The chemical problem at this site was how to cover greasy and polar groups with a single binding surface. The target, a DUF1798 domain-containing protein from Paenibacillus, offered helices that mixed hydrophobic side chains with amides and positive charges, next to a loop bearing aromatic rings. The binder was a 93-residue minibinder. All structures here were modeled, and every verdict on binding was a prediction drawn from those models, not a measurement.

The target sequence was: MGELIEEIEQIITMYKLNLERQKKYYDYPFTNNTAHYYQLMMIQKSLEAWTSCLEKLKKYKKDRWGPIEPRKSKEFEKRIKLEKEGVPGFITPRTIEAMLVYTKQLESRIEQVEGELLSFQRAQQ

The starting binder was: MTKEELIEKVREIEDAVKGSGYDFIDDDGLEKALDKLVELNDPELDEKFLTAVENLAIYYAALAINGGFNLKMLKYMELEDSGYDALNEIMKL

Co-folded model of the target and the binder:
């Protein structure tokens, strides 16, 4: 996740750099301003699209990987510790099912993130 | 070189990139550049100018083939920079 965000940030930086270069050349007397304006407009639209993509990805990361998940992991840890200390009833079939569901939720999020990365990489080709 | 000789060389460069689809030269800017080059009468500046035009022609031909700017154009950015920087330097003389 952080690696994908960094890649998109690098792409945005390169489009920003090129936009600044093309704005400089737009003011040069030799430049055909009409043809160059279309190039500027296309660069600006691409930059807007990448920026929107980054903001959506950051929101997705916050919504799915925010601080709400530590409670489940900590609750399982507490139950395991109490069971090891000889207090009965903290590890039940329902506890094991809840651990499995949580694990599958994490796997599903990983698969979703990996799928989004692959789709993004193919669109860049 | 004469103004007519420079124009012929510029047209040869444009023809060599054959329908890039980008008309990257402003006619008034070209006229001003040619007038300056004739006044300065310096073969080194003439060659610098023609090289810059060639570099820009190659860049815009690549841009047209690529269908616009994206990350695949990064390898051509030096050609664009060298072309515009040289032309701007000549126009300031």
């Amino acid at each position: 996740m952080g690696e994908l965000i960094e890649e998109i940030e690098q792409i945005i930086t390169m489009y920003k750099l090129n936009l600044e270069r093309q704005k400089k050349y737009y003011d040069y007397p030799f430049t055909n301003n009409t043809a160059h304006y279309y190039q500027l407009m296309m660069i600006q639209k691409s930059l807007e699209a990448w920026t929107s993509c980054l903001e959506k990805l950051k929101k997705y990361k916050k919504d799915r990987w925010g601080p709400i998940e530590p409670r489940k992991s900590k609750e399982f840890e507490k139950r395991i510790k109490l069971e090891k200390e000889g207090v009965p009833g903290f590890i039940t079939p329902r506890t094991i099912e809840a651990m499995l569901v949580y694990t599958k939720q994490l796997e599903s999020r990983i698969e979703q993130v990996e799928g989004e990365l692959l789709s993004f990489q193919r669109a860049q080709q | 070189m004469t103004k007519e000789e420079l124009i012929e060389k510029v047209r040869e460069i444009e023809d060599a990139v054959k329908g890039s689809g980008y008309d990257f030269i402003d006619d008034d800017g070209l006229e001003k550049a040619l007038d300056k080059l004739v006044e300065l009468n310096d073969p080194e500046l003439d060659e610098k100018f023609l090289t810059a035009v060639e570099n820009l022609a190659i860049y815009y031909a690549a841009l047209a083939i690529n269908g616009g700017f994206n990350l695949k154009m990064l390898k051509y950015m030096e050609l664009e920079d060298s072309g515009y920087d040289a032309l701007n330097e000549i126009m300031k003389l």

Each candidate was made from the working design, the best so far, and compared with it. Swaps always refer to the binder.

The first candidate was Y84V/N88K. In the binder's fourth helix, Y84 lay against target Y25 and Y28, and N88 against Y28. It ranked far lower, with no reliable pose. Valine may have been too short to reach those rings, though the lysine could also have been responsible.

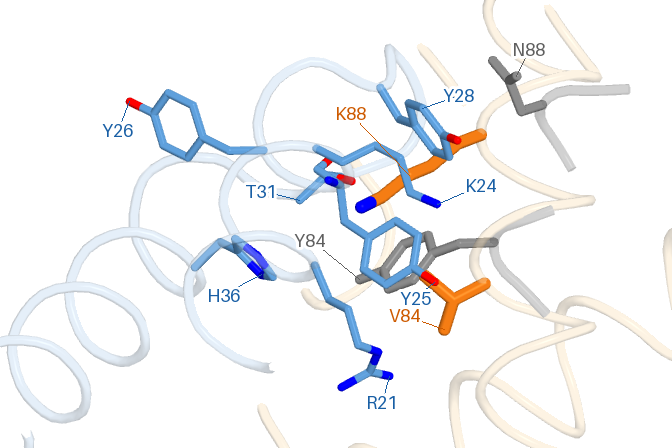
Y84V/N88K is overlaid on the earlier pose near target Y25 and Y28, with old side chains gray, new ones orange and target residues blue. Throughout, dashed lines are the polar contacts of just the one model drawn; a bond that most other predictions lack is treated as absent in the text.

Next came D26S/A33L. The binder's loop residue D26 shared a backbone hydrogen bond with target F30, while A33, in the second helix, had no steady partner. The pair was predicted to stabilize the complex and entered the working design. Serine kept that bond, added another to the F30 backbone and touched target N32. Leucine settled against F30, as did binder Y84 and N88, while binder L30 and F49 withdrew. Better hydrogen bonding, better burial of the ring, or both could have helped.

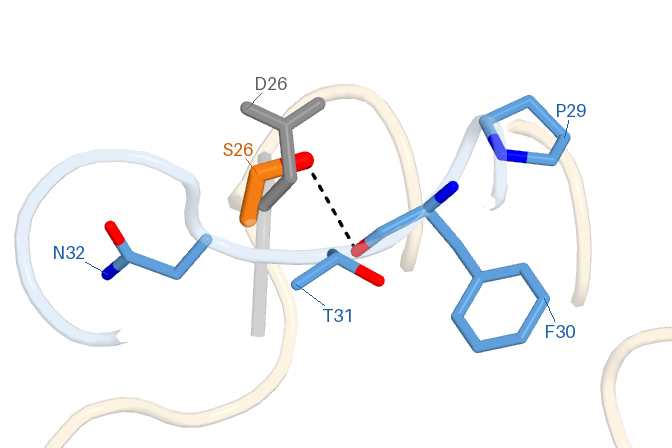
D26S is shown beside target F30 and N32.

In D23S/L71P/D81L, binder D23 had a backbone hydrogen bond to target N32, and L71, early in the fourth helix, touched target I11 and M14. Binder D81 formed a salt bridge with target R21 and a hydrogen bond with Y25. This candidate ranked higher, and all three swaps were kept. Serine preserved the N32 bond, and proline, which suits the start of a helix, met target I11, Y15 and W50. Leucine lay against R21 and Y25, with a backbone hydrogen bond to the latter. Nonpolar packing may have outweighed the lost charge pairing.

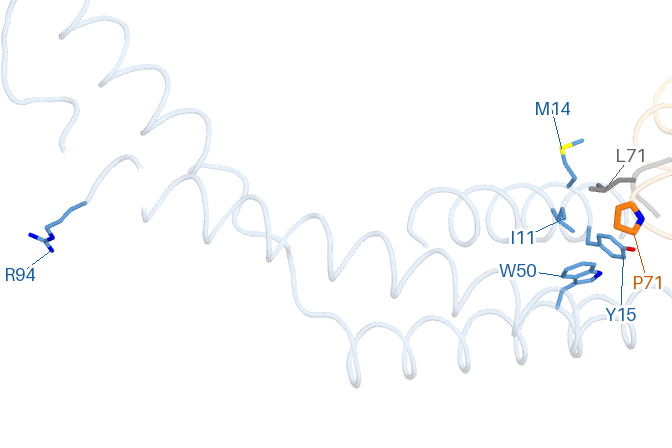
L71P is shown among target I11, M14, Y15 and W50.

L33Y/E80F altered the binder leucine on target F30 and the glutamate that hydrogen-bonded to target Q22 and rested on Y25. The ranking fell steeply, and the model could not place the binder with confidence. Tyrosine may have crowded F30, and phenylalanine had no way to hydrogen-bond through its side chain.

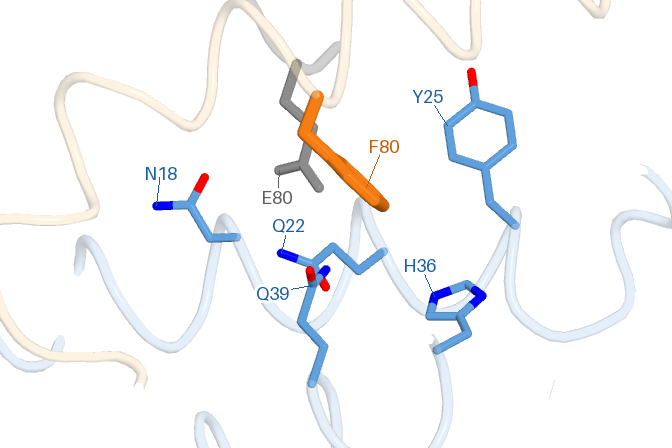
E80F is shown near target Q22 and Y25.

Y22E/S26D/L81D changed binder Y22, which touched target A35, along with S26 at the F30 backbone and L81 on R21 and Y25. These swaps were predicted to destabilize the complex. The R21 salt bridge returned, but the packing from position 81, the extra bond to F30 and the A35 contact were gone. The restored charge pair apparently could not cover those losses.

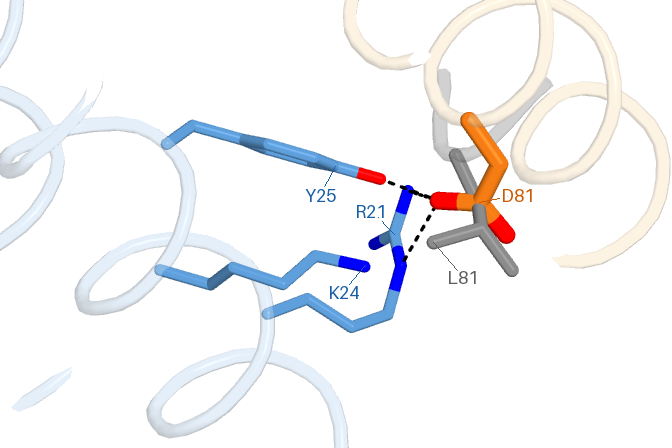
L81D is shown with target R21, K24 and Y25.

Y22L/F24M/Y60L replaced three binder aromatics: Y22 on target A35, F24 with its backbone bonded to target N32, and Y60, which grazed target H36. It ranked much lower. Methionine kept the backbone bond and reached A35, but neither leucine found a steady partner, and binder E78 lost a salt bridge to target R21. The local changes seemed too modest to explain the fall; perhaps the rings supported the binder's own fold.

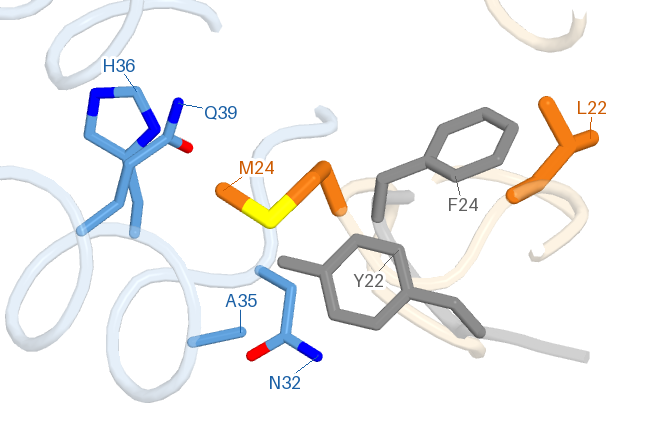
F24M and Y22L are shown near target N32, A35 and H36.

F24L/L81D again involved the binder's backbone link to target N32 and its leucine on target R21 and Y25. The result was a lower rank. The N32 link survived and the salt bridge formed, while binder S26 lost its extra bond to target F30. Both candidates with L81D had now fallen, suggesting that covering the arginine's hydrocarbon stem and the tyrosine ring was worth more than pairing charges, although neither tested the swap alone.

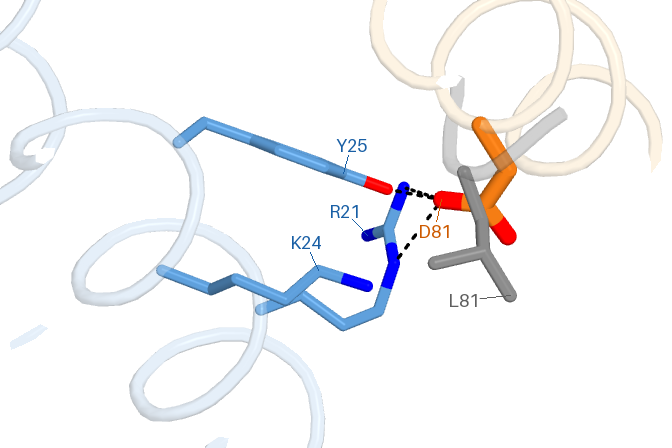
L81D is shown facing target R21 and Y25.

F69S/P71F addressed the other end of the site, where the binder's loop residue F69 touched target Y15, N18 and I43, and P71 touched I11, Y15 and W50. A large destabilization was predicted, and the pose became uncertain. Serine probably left a hydrophobic patch uncovered, and a ring at 71 may not have replaced the one removed.

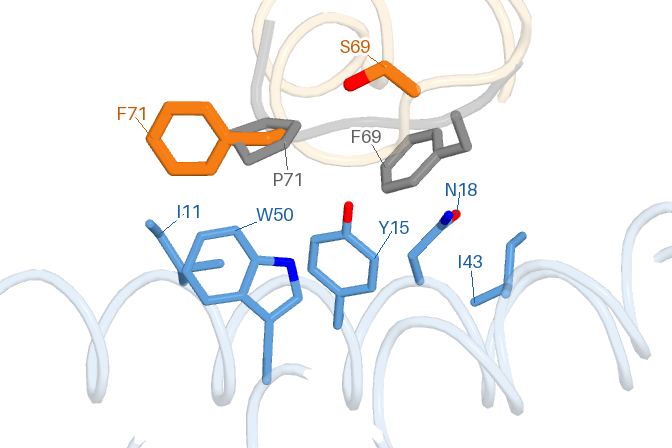
F69S/P71F is overlaid on the earlier pose near target I11, Y15, I43 and W50.

In G29V/M77F, binder G29 only brushed target P29 and F30, whereas M77 stretched across target M14, L17, N18 and R21. This one ranked far below the working design and gave no trustworthy pose. Either enlargement could have spoiled the fit, since glycine allows a close approach and methionine bends where a ring cannot.

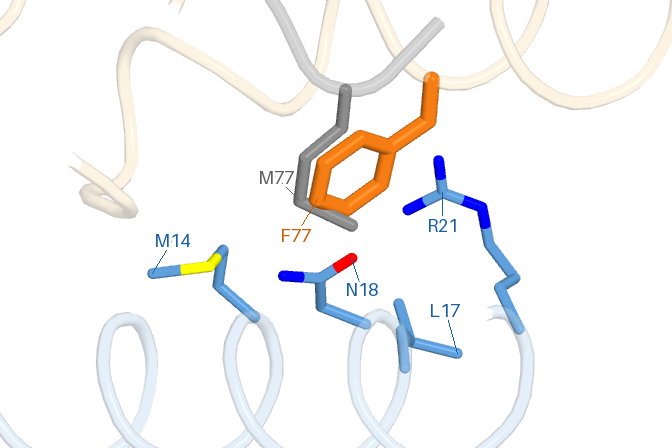
M77F is shown beside target M14, L17, N18 and R21.

P71L/L87A changed the binder proline on target I11, Y15 and W50 and the leucine on target F30. The complex was predicted to be greatly destabilized, its geometry unresolved. Leucine at 71 had been compatible with a pose in the starting design, so suspicion leaned toward lost packing at 87.

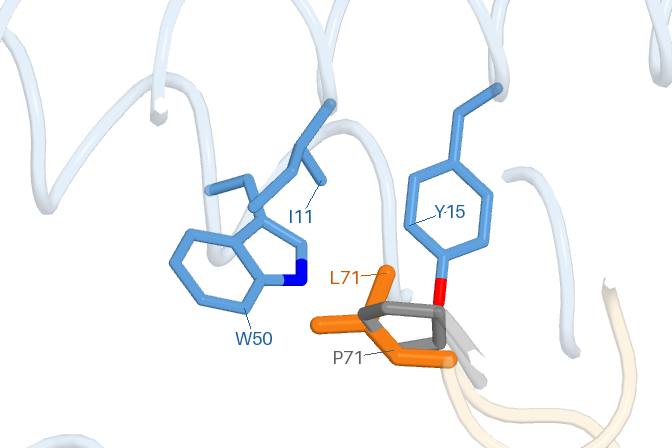
P71L is shown near target I11, Y15 and W50.

S26V/F69A/L87A combined changes to binder S26 and L87, both at target F30, with one to F69, on target Y15, N18 and I43. It too ranked far lower, without a dependable pose. Valine had no hydroxyl and the alanines offered little surface, so both ends of the interface probably suffered.

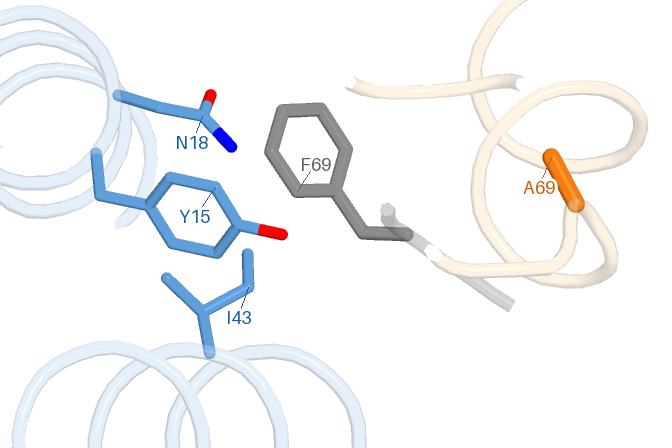
F69A is overlaid on the earlier pose beside target Y15, N18 and I43.

Then came Y22F/L74E, at the binder tyrosine on target A35 and the leucine on target M14. It ranked higher and became the working design. Phenylalanine had no steady target contact, while glutamate still lay against M14, presumably through its methylene groups. Binder F69 and P71 also reached M14, and F69 gained a backbone hydrogen bond to Y15, though P71 left W50 and M77 left R21. These mixed shifts did not clearly explain the gain.

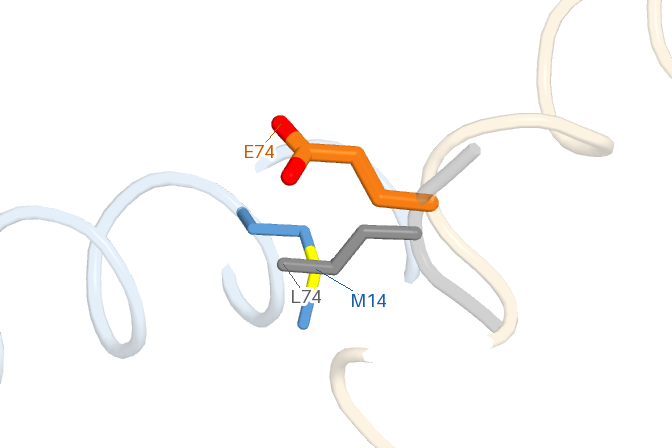
L74E is shown next to target M14.

E80D/M91R shortened the binder glutamate at target Q22 and Y25 and replaced the methionine on target P29 and F30. The prediction was a strongly destabilized complex with no settled pose. Aspartate may have fallen short of Q22, and arginine would have brought a charge to a nonpolar patch.

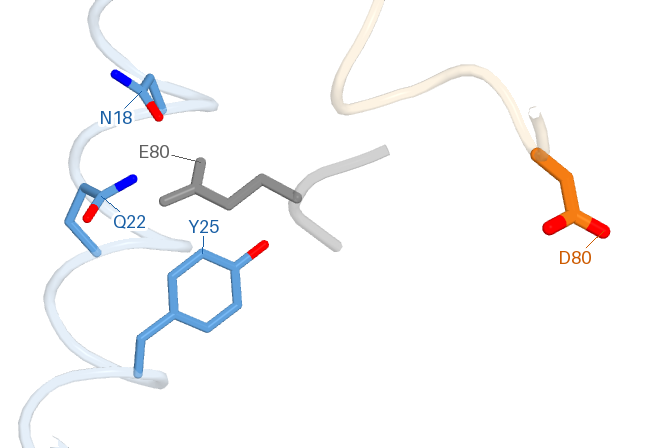
E80D is overlaid on the earlier pose near target Q22 and Y25.

G21D/E39A concerned a binder loop and the second helix, at positions with no steady target contact. The ranking hardly moved, so the working design stayed. Neither new residue engaged the target, though binder P71 touched target Y15 again.

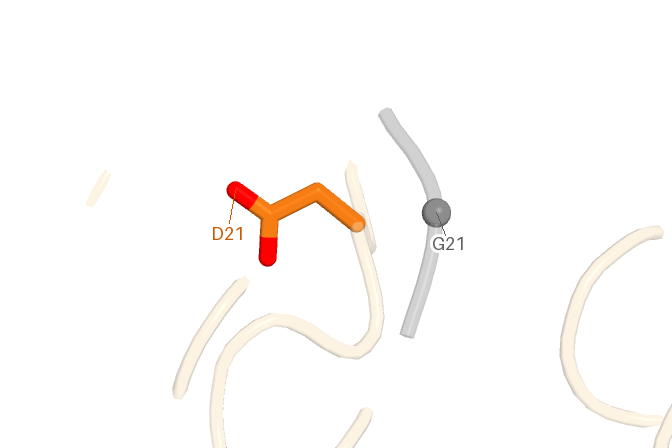
G21D is shown, with no target residue close enough to draw.

In K18E/D27E, neither original binder residue had a lasting hold on the target. Predicted stability was essentially unchanged, and the swaps were left behind. The glutamates found no partners either, which probably explained why even a charge reversal mattered little.

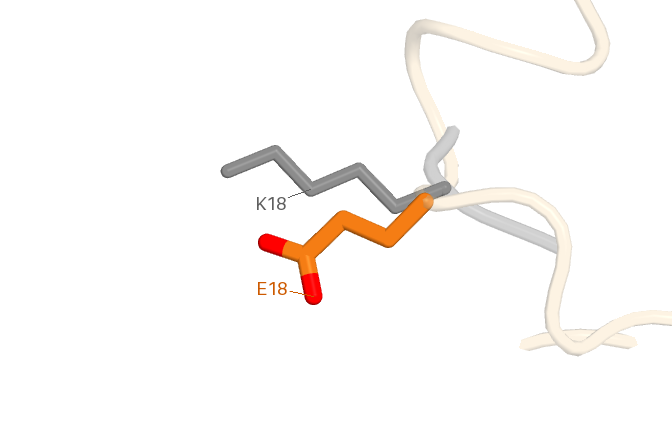
K18E is shown, with no target residue near enough to appear.

K18E/I65E/L79Y likewise changed binder residues without steady target contacts, in a loop and the third and fourth helices. It ranked about level and was not adopted. The new side chains stayed off the target, and a renewed contact between binder P71 and target Y15 brought no evident benefit.

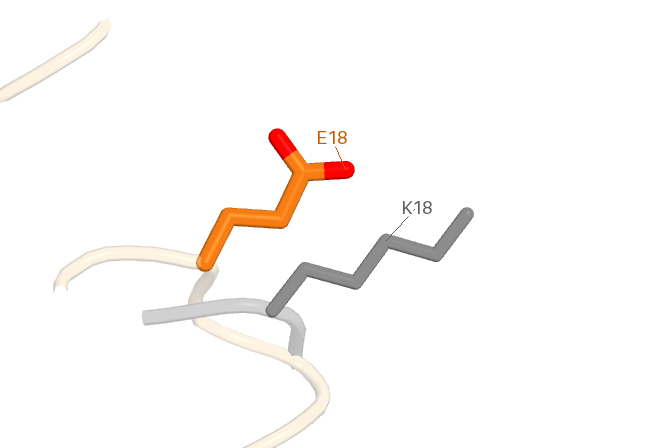
K18E is shown without any nearby target residue.

F24M/F69Q/D85F involved binder F24, backbone-bonded to target N32, and F69, on target M14, Y15, N18 and I43. Binder D85 held a salt bridge to target K24 and a hydrogen bond to Y28. The candidate dropped far down the ranking, and its pose was unreliable. A polar group on a greasy patch and a ring in place of a charge partner were both plausible causes, as was F24M, which had appeared in an earlier steep fall.

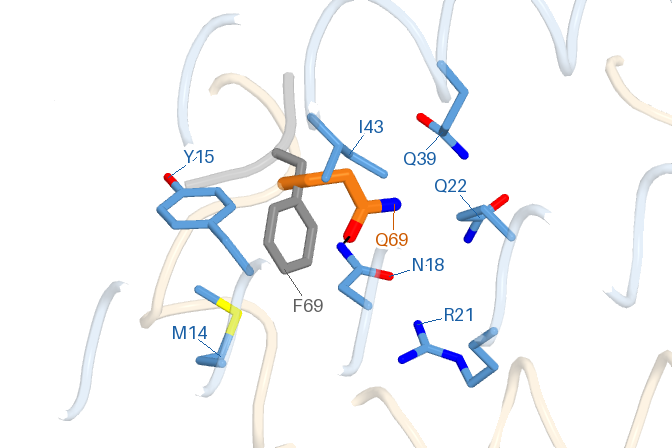
F69Q is shown among target M14, Y15, N18 and I43.

In Y60F/L63Y, on the binder's third helix, Y60 skimmed target H36 and Q39, and L63 skimmed Q39. The complex was predicted to be about as stable as before, and the working design stood. Both new rings only grazed Q39, suggesting a tolerant edge of the interface.

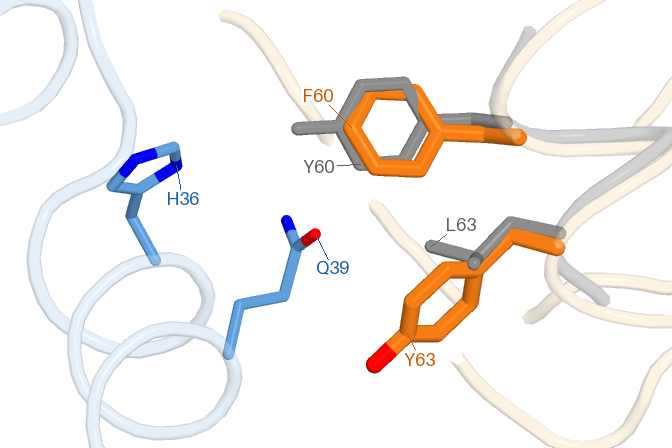
Y60F/L63Y is shown near target H36 and Q39.

M77Q/E78R changed the binder methionine on target L17 and N18 and the glutamate paired with target R21. It ranked far lower. Glutamine hydrogen-bonded to N18, but arginine found no partner, and binder L81 lost its hold on R21 and Y25. Like charges may have pushed the helices apart, with the new bond a poor substitute for lost packing.

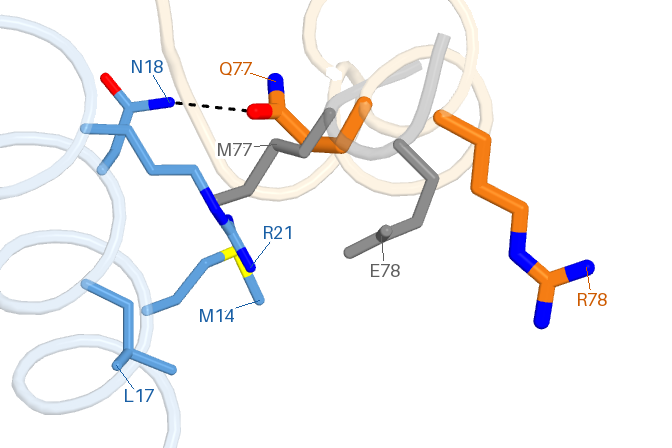
M77Q/E78R is shown beside target L17, N18 and R21.

The best design overall therefore carried Y22F/D23S/D26S/A33L/L71P/L74E/D81L. It ranked far above the start, with a confidently predicted interface.

Its sequence was: MTKEELIEKVREIEDAVKGSGFSFISDDGLEKLLDKLVELNDPELDEKFLTAVENLAIYYAALAINGGFNPKMEKYMELELSGYDALNEIMKL

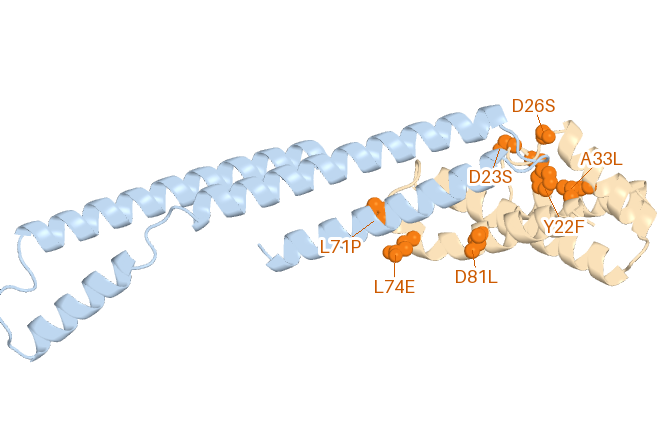
The final complex is shown with the target pale blue, the binder pale orange and the side chains changed from the start as orange spheres.

With every swap made in company, the lessons remained inferences. At the target's loop, the predictions favored surrounding F30 with binder I25, L33, Y84, L87 and M91, while the backbone at binder 23, 24 and 26 bonded to target N32 and F30, aided by serine at 26. Along the target's helices, they favored an aromatic at binder 69 and proline at 71 over the patch around I11, M14 and Y15, flexible methionine at 77 on L17, and leucine at 81 across R21 and Y25. Acids suited binder 78, 80 and 85, facing target R21, Q22 and K24.

The predictions argued against shrinking binder 69, 84 or 87, putting rings at 33, 77 or 80, returning aspartate to 81, and placing a positive charge at 78 or 91. What they favored overall was close nonpolar cover of the target's rings and side-chain stems, with charged partners alongside.